# Recognition of a HIT domain-containing protein by a helical minibinder

The binder covered a surface of a HIT domain-containing protein that was built mostly from loops, with contributions from a short helical segment and from strands. Leucine, isoleucine, proline and phenylalanine made much of this surface nonpolar, while charged side chains and exposed backbone offered polar partners.

Target sequence: MHNDCLFCKIIAGEIPSTKVYDDEHVLVFLDIHPVNIGHTLVIPKTHHTNLYETPDEILAHLAIIVKKLSIAVKEAVSADGINIEMNNDPVAGQIIFHAHIHIVPRFAGDGFTHWQGARDYAEGESETIAKKIHARLK

Starting binder sequence: SLSSEEERAKIARAISLIYQLAYAVDAFLRMFKKKEKKGEKVEISDVLRLIKVAEEYLRFIREALQ

Predicted complex (target, then binder):
């Protein structure tokens, strides 16, 4: 439990939330400023800053819960699609440093656009980058 | 006499805590609105819970900037 963490306070019941699912390891609640109706947050109950710091077994459980909740949310709000998003590090939009996964319902004509590919690889660059990534795998 | 990098880090942390304070206030206000919609009354103790959380975050923000 981290005293200055908003999500830890929500888990502890110190700050109100609209809870959707609760188990020993995971809390699921509605985002209070949703992108679209049904925008839902899935968080581990133990405090981990981001994806990189979250234990593998917790991540595996989170993934299963995200699947279950995505199906339920999609049906409940009659969404045409679902985005799953996790922001890691401030430059990628992370503001609250407790790992959380967004389930964002999408609707035809909802006015949001997907990221567009902004660049191409130079000759040989993709092969070089692939090797660099593989070399960092432990 | 902090380096500019250290000062930027302190400001960034404070801004994150300010965001979290704003979220907490908004969460309580939404709870109060839900009570009103159900015909329930917001109690003084409910408001004091909000004030306690807000005071904690103001302290965290001040500490982050020292």
């Amino acid at each position: 439990m981290h005293n200055d963490c908003l999500f830890c306070k929500i888990i502890a019941g110190e700050i109100p939330s609209t809870k959707v699912y609760d188990d020993e390891h995971v809390l699921v609640f509605l985002d209070i400023h949703p992108v679209n109706i049904g925008h839902t947050l899935v968080i581990p109950k133990t405090h981990h800053t981001n994806l990189y710091e979250t234990p593998d077994e917790i991540l595996a459980h989170l993934a299963i819960i995200v699947k279950k909740l995505s199906i339920a949310v999609k049906e409940a709000v009659s969404a045409d699609g679902i985005n799953i998003e996790m922001n890691n590090d401030p430059v990628a939009g992370q503001i609250i440093f407790h790992a959380h996964i967004h389930i964002v319902p999408r609707f035809a004509g909802d006015g949001f656009t997907h990221w567009q590919g902004a660049r191409d690889y130079a000759e040989g660059e993709s092969e070089t980058i692939a090797k660099k990534i593989h070399a960092r795998l432990k | 006499s902090l380096s500019s990098e250290e000062e930027r880090a302190k400001i960034a942390r404070a801004i994150s805590l300010i965001y979290q304070l704003a979220y907490a206030v908004d969460a309580f206000l939404r709870m109060f609105k839900k009570k009103e919609k159900k015909g329930e009354k917001v109690e003084i103790s409910d408001v004091l819970r909000l004030i306690k959380v807000a005071e904690e975050y103001l302290r965290f923000i001040r500490e982050a900037l020292q």

Nothing was measured in a laboratory: every structure and outcome came from a computed prediction of the interface.

The 66-residue binder met the target with two helices. The first ran across target L6, I15, P16, I32, I95 and I96, and the second lay against target N3, D4, K9 and I15. Each trial made one change to the best design so far, called the parent.

## The first helix and the target's loops

In trial 1, swapping in A12I left predicted binding much like the parent's. Alanine had no lasting contact, whereas isoleucine reached target P90, and binder S16 came against target F97. The extra contact brought no evident benefit, and the change was dropped.

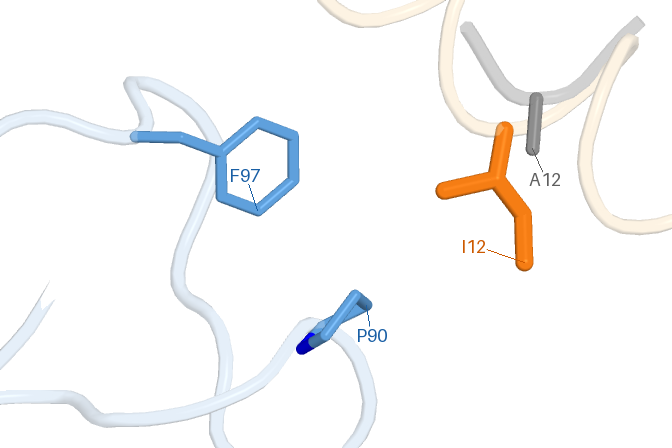
Binder change A12I, with the old side chain in gray, the new one in orange, and target P90 and F97 in blue. Throughout, dashed lines are the polar contacts of just the one model drawn; the description keeps to bonds found in a majority of the models.

For D26E, in trial 2, modelled binding persisted essentially unchanged. Aspartate rested on target I32 and hydrogen-bonded to H33. Glutamate, longer by one methylene, did both and also leaned on H33, so either acid seemed able to span the distance. The parent kept D26.

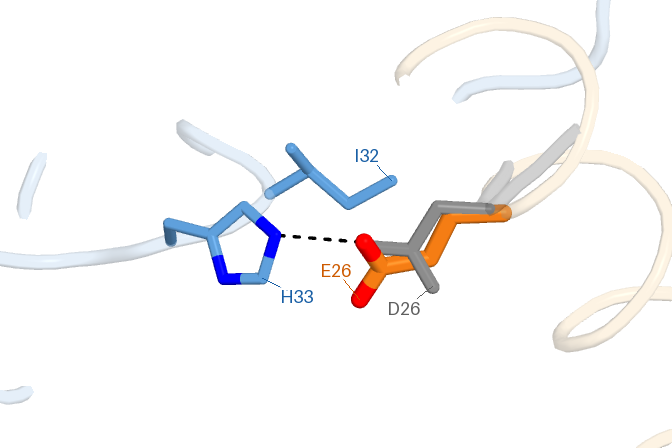
Binder change D26E beside target I32 and H33.

## Around the target's N-terminal segment

When Q20H was present, in trial 3, the binder's predicted hold loosened. Glutamine had hydrogen-bonded to the backbone of target L6 while touching L6 and I96. Histidine kept only the L6 packing, although binder L17 gained contact with target D4, and binder A27 with target P16. A rigid ring may have fitted this site less well than a flexible amide, and Q20 stayed.

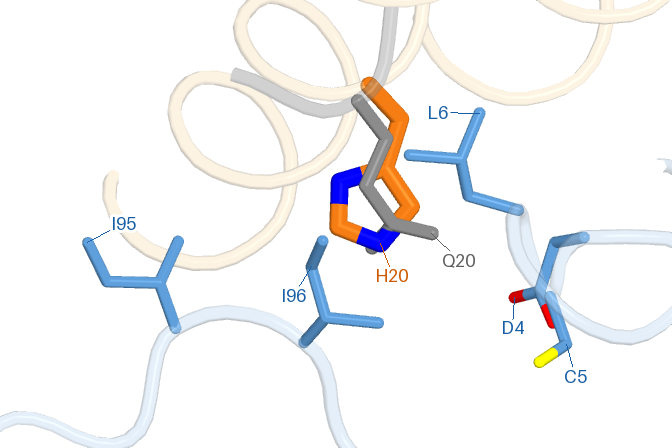
Binder change Q20H with target D4, C5, L6, I95 and I96.

With F60K installed, in trial 4, the design was a far inferior binder in the prediction and was discarded. Lysine, on the second helix, still lay against target N3 and D4 as phenylalanine had, while binder Y57 lost its hydrogen bond to the D4 backbone. These contacts hardly explained so large a loss. Possibly a broad ring covered this segment better, or a positive charge was unwelcome near target K9.

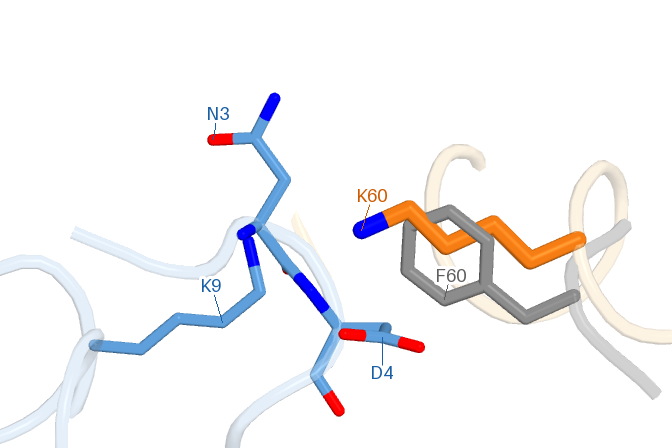
Binder change F60K with target N3, D4 and K9.

The Q20N variant of trial 5 was about equal to the parent in computed binding and was not adopted. Like histidine, asparagine kept the packing on target L6 but lost the backbone hydrogen bond and I96, and binder L17 again met target D4. Those losses alone therefore could not explain histidine's result. A small amide was perhaps simply easier to accommodate.

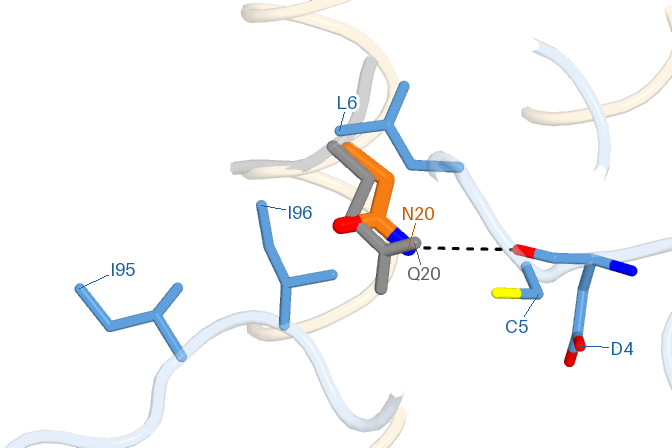
Binder change Q20N with target D4, C5, L6, I95 and I96.

Swapping in R49Q, in trial 6, gave a design expected to bind much as the parent did. Arginine, on the second helix, only grazed target G13, E14 and P16, whereas glutamine hydrogen-bonded to the E14 backbone. At the edge of an interface, such a bond may do little more than replace one to water. R49 remained.

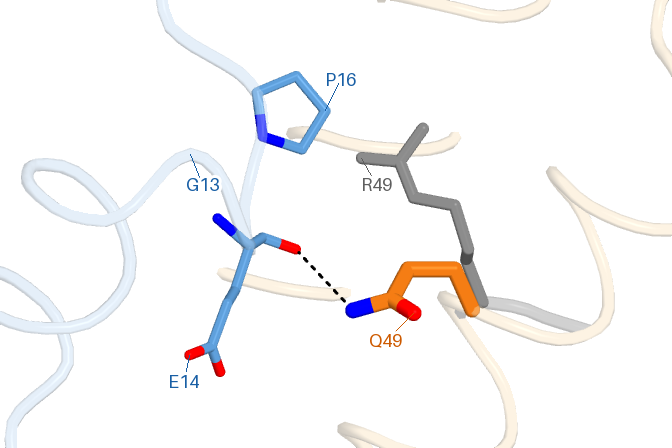
Binder change R49Q near target G13, E14 and P16.

## The nonpolar surface between target L6 and I32

For Y23W, in trial 7, predicted binding improved relative to the parent. Tyrosine, in the middle of the first helix, had touched target L6, I10 and I32. Tryptophan gave up I10, kept L6 and I32, and reached F7, D31, L41 and I96, while binder A27 settled against target P16. The larger indole probably filled this mostly hydrophobic site more completely. The W23 design became the parent.

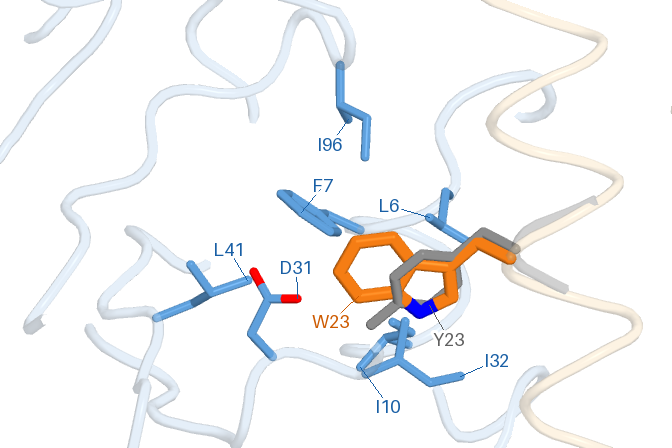
Binder change Y23W among target L6, F7, I10, D31, I32, L41 and I96.

Once W23H was present, in trial 8, the modelled hold on the target loosened. Histidine retained target L6 and I32 but no longer reached F7, D31, L41 or I96. Together with the tyrosine result, this suggested that the site favored a large nonpolar ring system over a smaller, more polar one. W23 was retained.

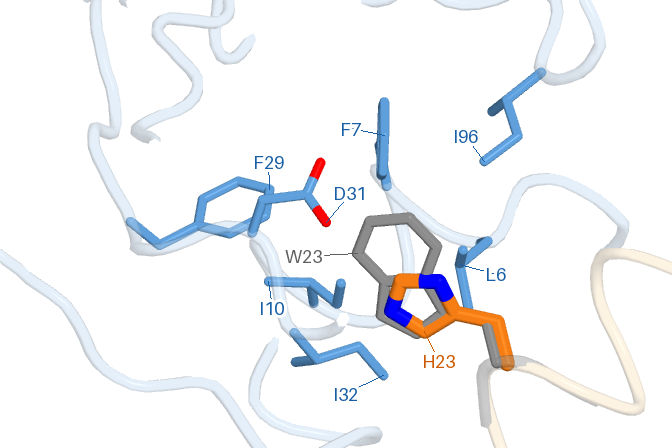
Binder change W23H among target L6, F7, I10, F29, D31, I32 and I96.

## Polar partners at target N3, D4 and H33

With R13Q installed, in trial 9, the design was predicted to be an equivalent binder. Arginine, early in the first helix, had formed a salt bridge with target D4, and glutamine found no steady partner. The ion pair apparently contributed little, as is common where water competes for both charges. The parent stood.

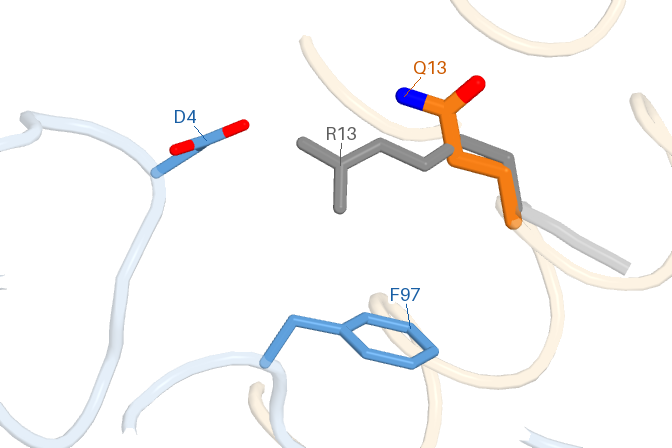
Binder change R13Q with target D4 and F97.

The D26I variant of trial 10 was scarcely different from the parent in modelled binding. Isoleucine preserved the contact with target I32 but could not hydrogen-bond to H33. Aspartate, glutamate and isoleucine all touched I32, and neither the charge nor the hydrogen bond appeared essential. D26 again stayed.

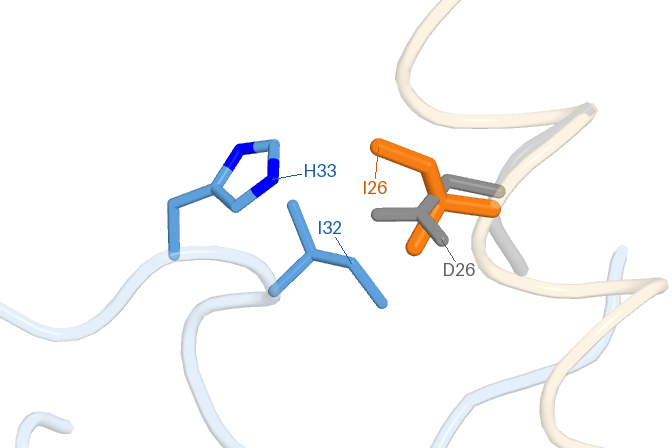
Binder change D26I beside target I32 and H33.

In trial 11, swapping in F60Y left expected binding level with the parent's, so F60 was kept. Tyrosine covered target N3 and D4 as phenylalanine had and added a hydrogen bond to the N3 backbone. Set beside the lysine result, this suggested that the aromatic ring mattered and the hydroxyl was optional.

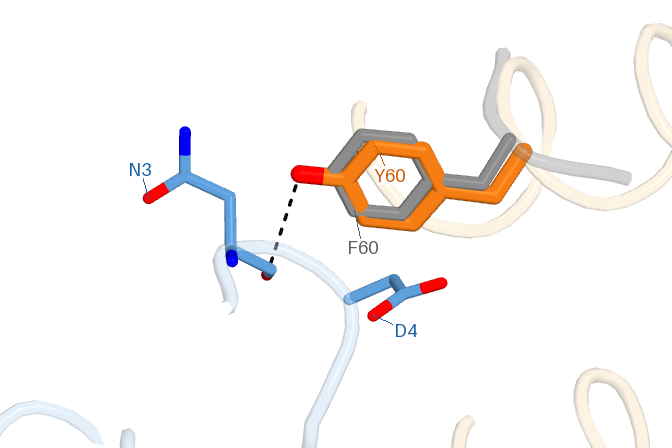
Binder change F60Y against target N3 and D4.

## The first helix between target P16 and F97

For A27F, in trial 12, computed binding stayed about the same, and the change was not carried forward. Alanine touched only target P16, while phenylalanine also reached L6, I10, I15, S17, F29 and I32. Its neighbors adjusted: binder W23 lost target F7 and L41 but gained I95, binder Y19 lost target I96, and binder L17 met target D4. The new packing may have been offset by the disturbance around the tryptophan.

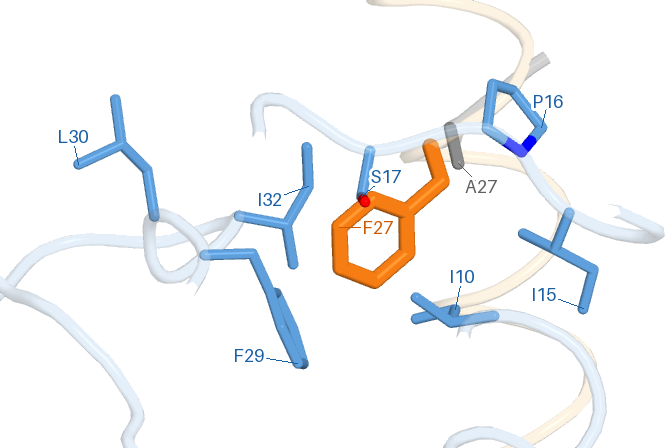
Binder change A27F among target I10, I15, P16, S17, F29, L30 and I32.

When Q20V was present, in trial 13, the predicted hold slackened. Valine touched target L6 but lacked glutamine's backbone hydrogen bond and I96 contact. Asparagine had lost the same interactions without penalty, albeit in the earlier parent, so the cause may have been valine's branched shape or its lack of a polar group beside the target backbone. Q20 remained.

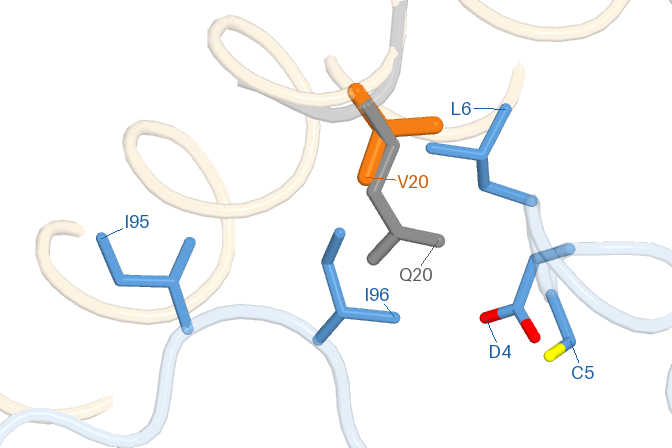
Binder change Q20V with target D4, C5, L6, I95 and I96.

With A27V installed, in trial 14, the design was modelled as an inferior binder and was set aside. Valine added target I15 and I32 to alanine's P16 contact, but binder A24 lost target I15 and binder M31 lost target P16. Since the larger phenylalanine had been tolerated, size alone was an unlikely cause. Branching next to the backbone may have propped the helix away from the target loop.

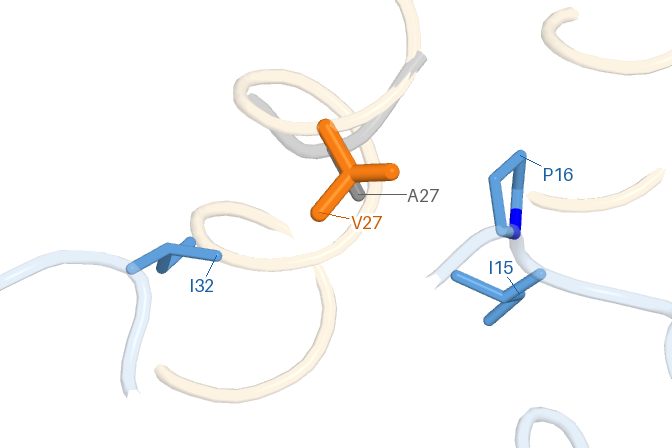
Binder change A27V with target I15, P16 and I32.

The S16T variant of trial 15 roughly matched the parent in predicted binding and was not kept. Serine hydrogen-bonded to the backbone of target I95. Threonine instead rested on target F97, and binder Q20 lost touch with target I96. The gain and losses either balanced or mattered little.

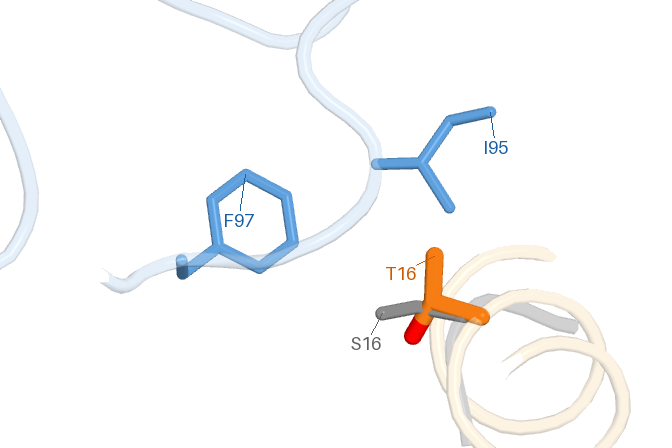
Binder change S16T beside target I95 and F97.

## The second helix along target D4 to E14

Swapping in R49N, in trial 16, produced a design computed to bind like the parent. Arginine had only brushed target G13 and E14, and the shorter asparagine made no persistent contact. As with glutamine, the position seemed to contribute little, and R49 stayed.

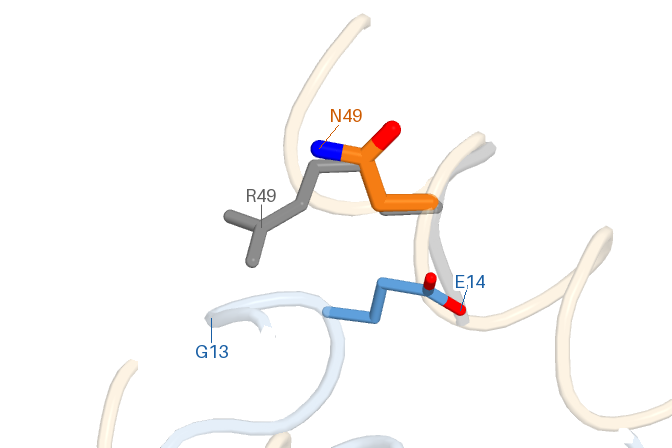
Binder change R49N near target G13 and E14.

For Y57F, in trial 17, modelled binding improved on the parent's. Tyrosine had lain against target D4 and K9 and hydrogen-bonded to the backbone of D4 and L6. Phenylalanine gave up those bonds, kept the packing and added contact with L6. The hydroxyl's bonds may not have repaid the cost of taking it out of water, or its removal may have let the ring settle against the leucine. F57 joined W23 in the new parent.

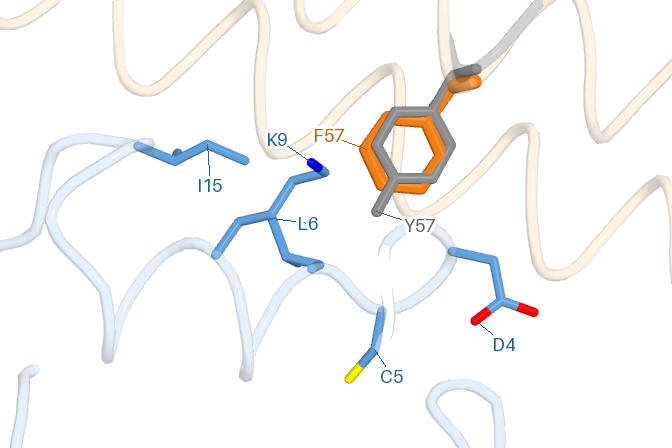
Binder change Y57F among target D4, C5, L6, K9 and I15.

## The C-terminal part of the first helix

When K37R was present, in trial 18, the predicted grip held steady. Neither lysine nor arginine made a lasting contact with the target, so exchanging one positive side chain for another had little to act on. K37 was retained.

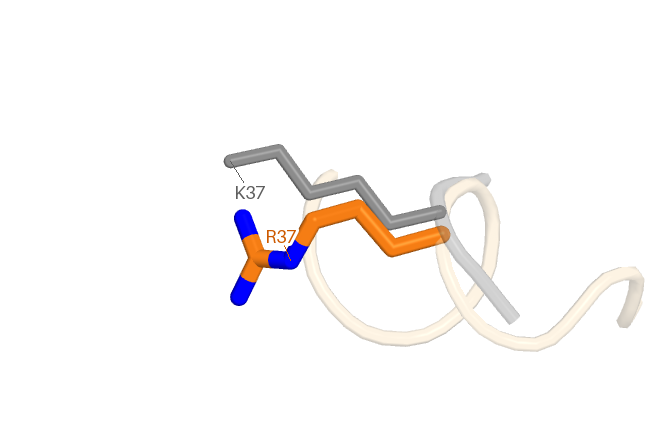
Binder change K37R, with no target residue close enough to be drawn.

With M31F installed, in trial 19, the design was an equivalent binder in the prediction, and M31 stayed. Methionine and phenylalanine both rested on target P16. Aromatic rings often pair well with proline, but here the flexible nonpolar chain apparently served equally well.

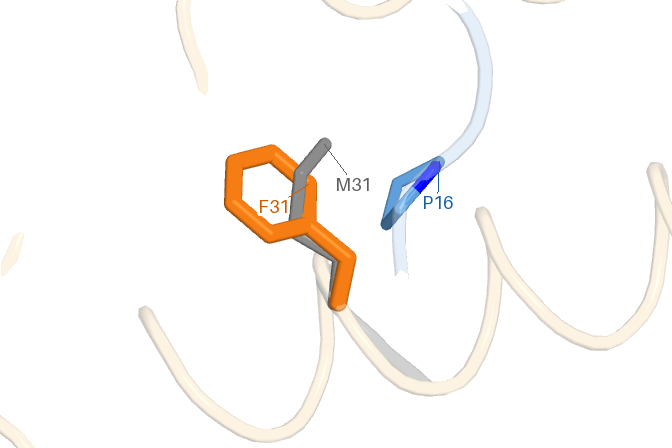
Binder change M31F against target P16.

## The interface as a whole

The best design carried Y23W and Y57F and was predicted to bind far better than the starting design, with a confidently modelled interface.

Final binder sequence: SLSSEEERAKIARAISLIYQLAWAVDAFLRMFKKKEKKGEKVEISDVLRLIKVAEEFLRFIREALQ

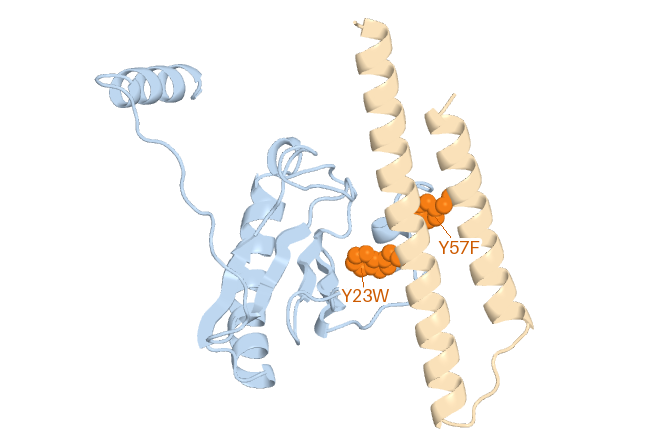
The whole final complex, with the target in pale blue, the binder in pale orange, and the changed binder side chains W23 and F57 as orange spheres.

The predictions favored aromatic packing on and around target L6. Binder position 23 did best with tryptophan, which extended to target F7, L41 and I96. Position 57 preferred a ring without a hydroxyl against target D4, L6 and K9, and position 60 accepted either phenylalanine or tyrosine over target N3 and D4. An amide, glutamine or asparagine, suited position 20, and alanine was sufficient at 27. Binder Y19, A24, F28, R30 and V53 also lined the interface, but their preferences were not tested.

The predictions disfavored lysine at binder position 60 most strongly, and also histidine at 20 or 23 and valine at 20 or 27. They were largely indifferent to the changes tried at 12, 13, 16, 26, 31, 37 and 49, even where a hydrogen bond or salt bridge came or went. On this surface they rewarded nonpolar rings that fitted without displacing their neighbors.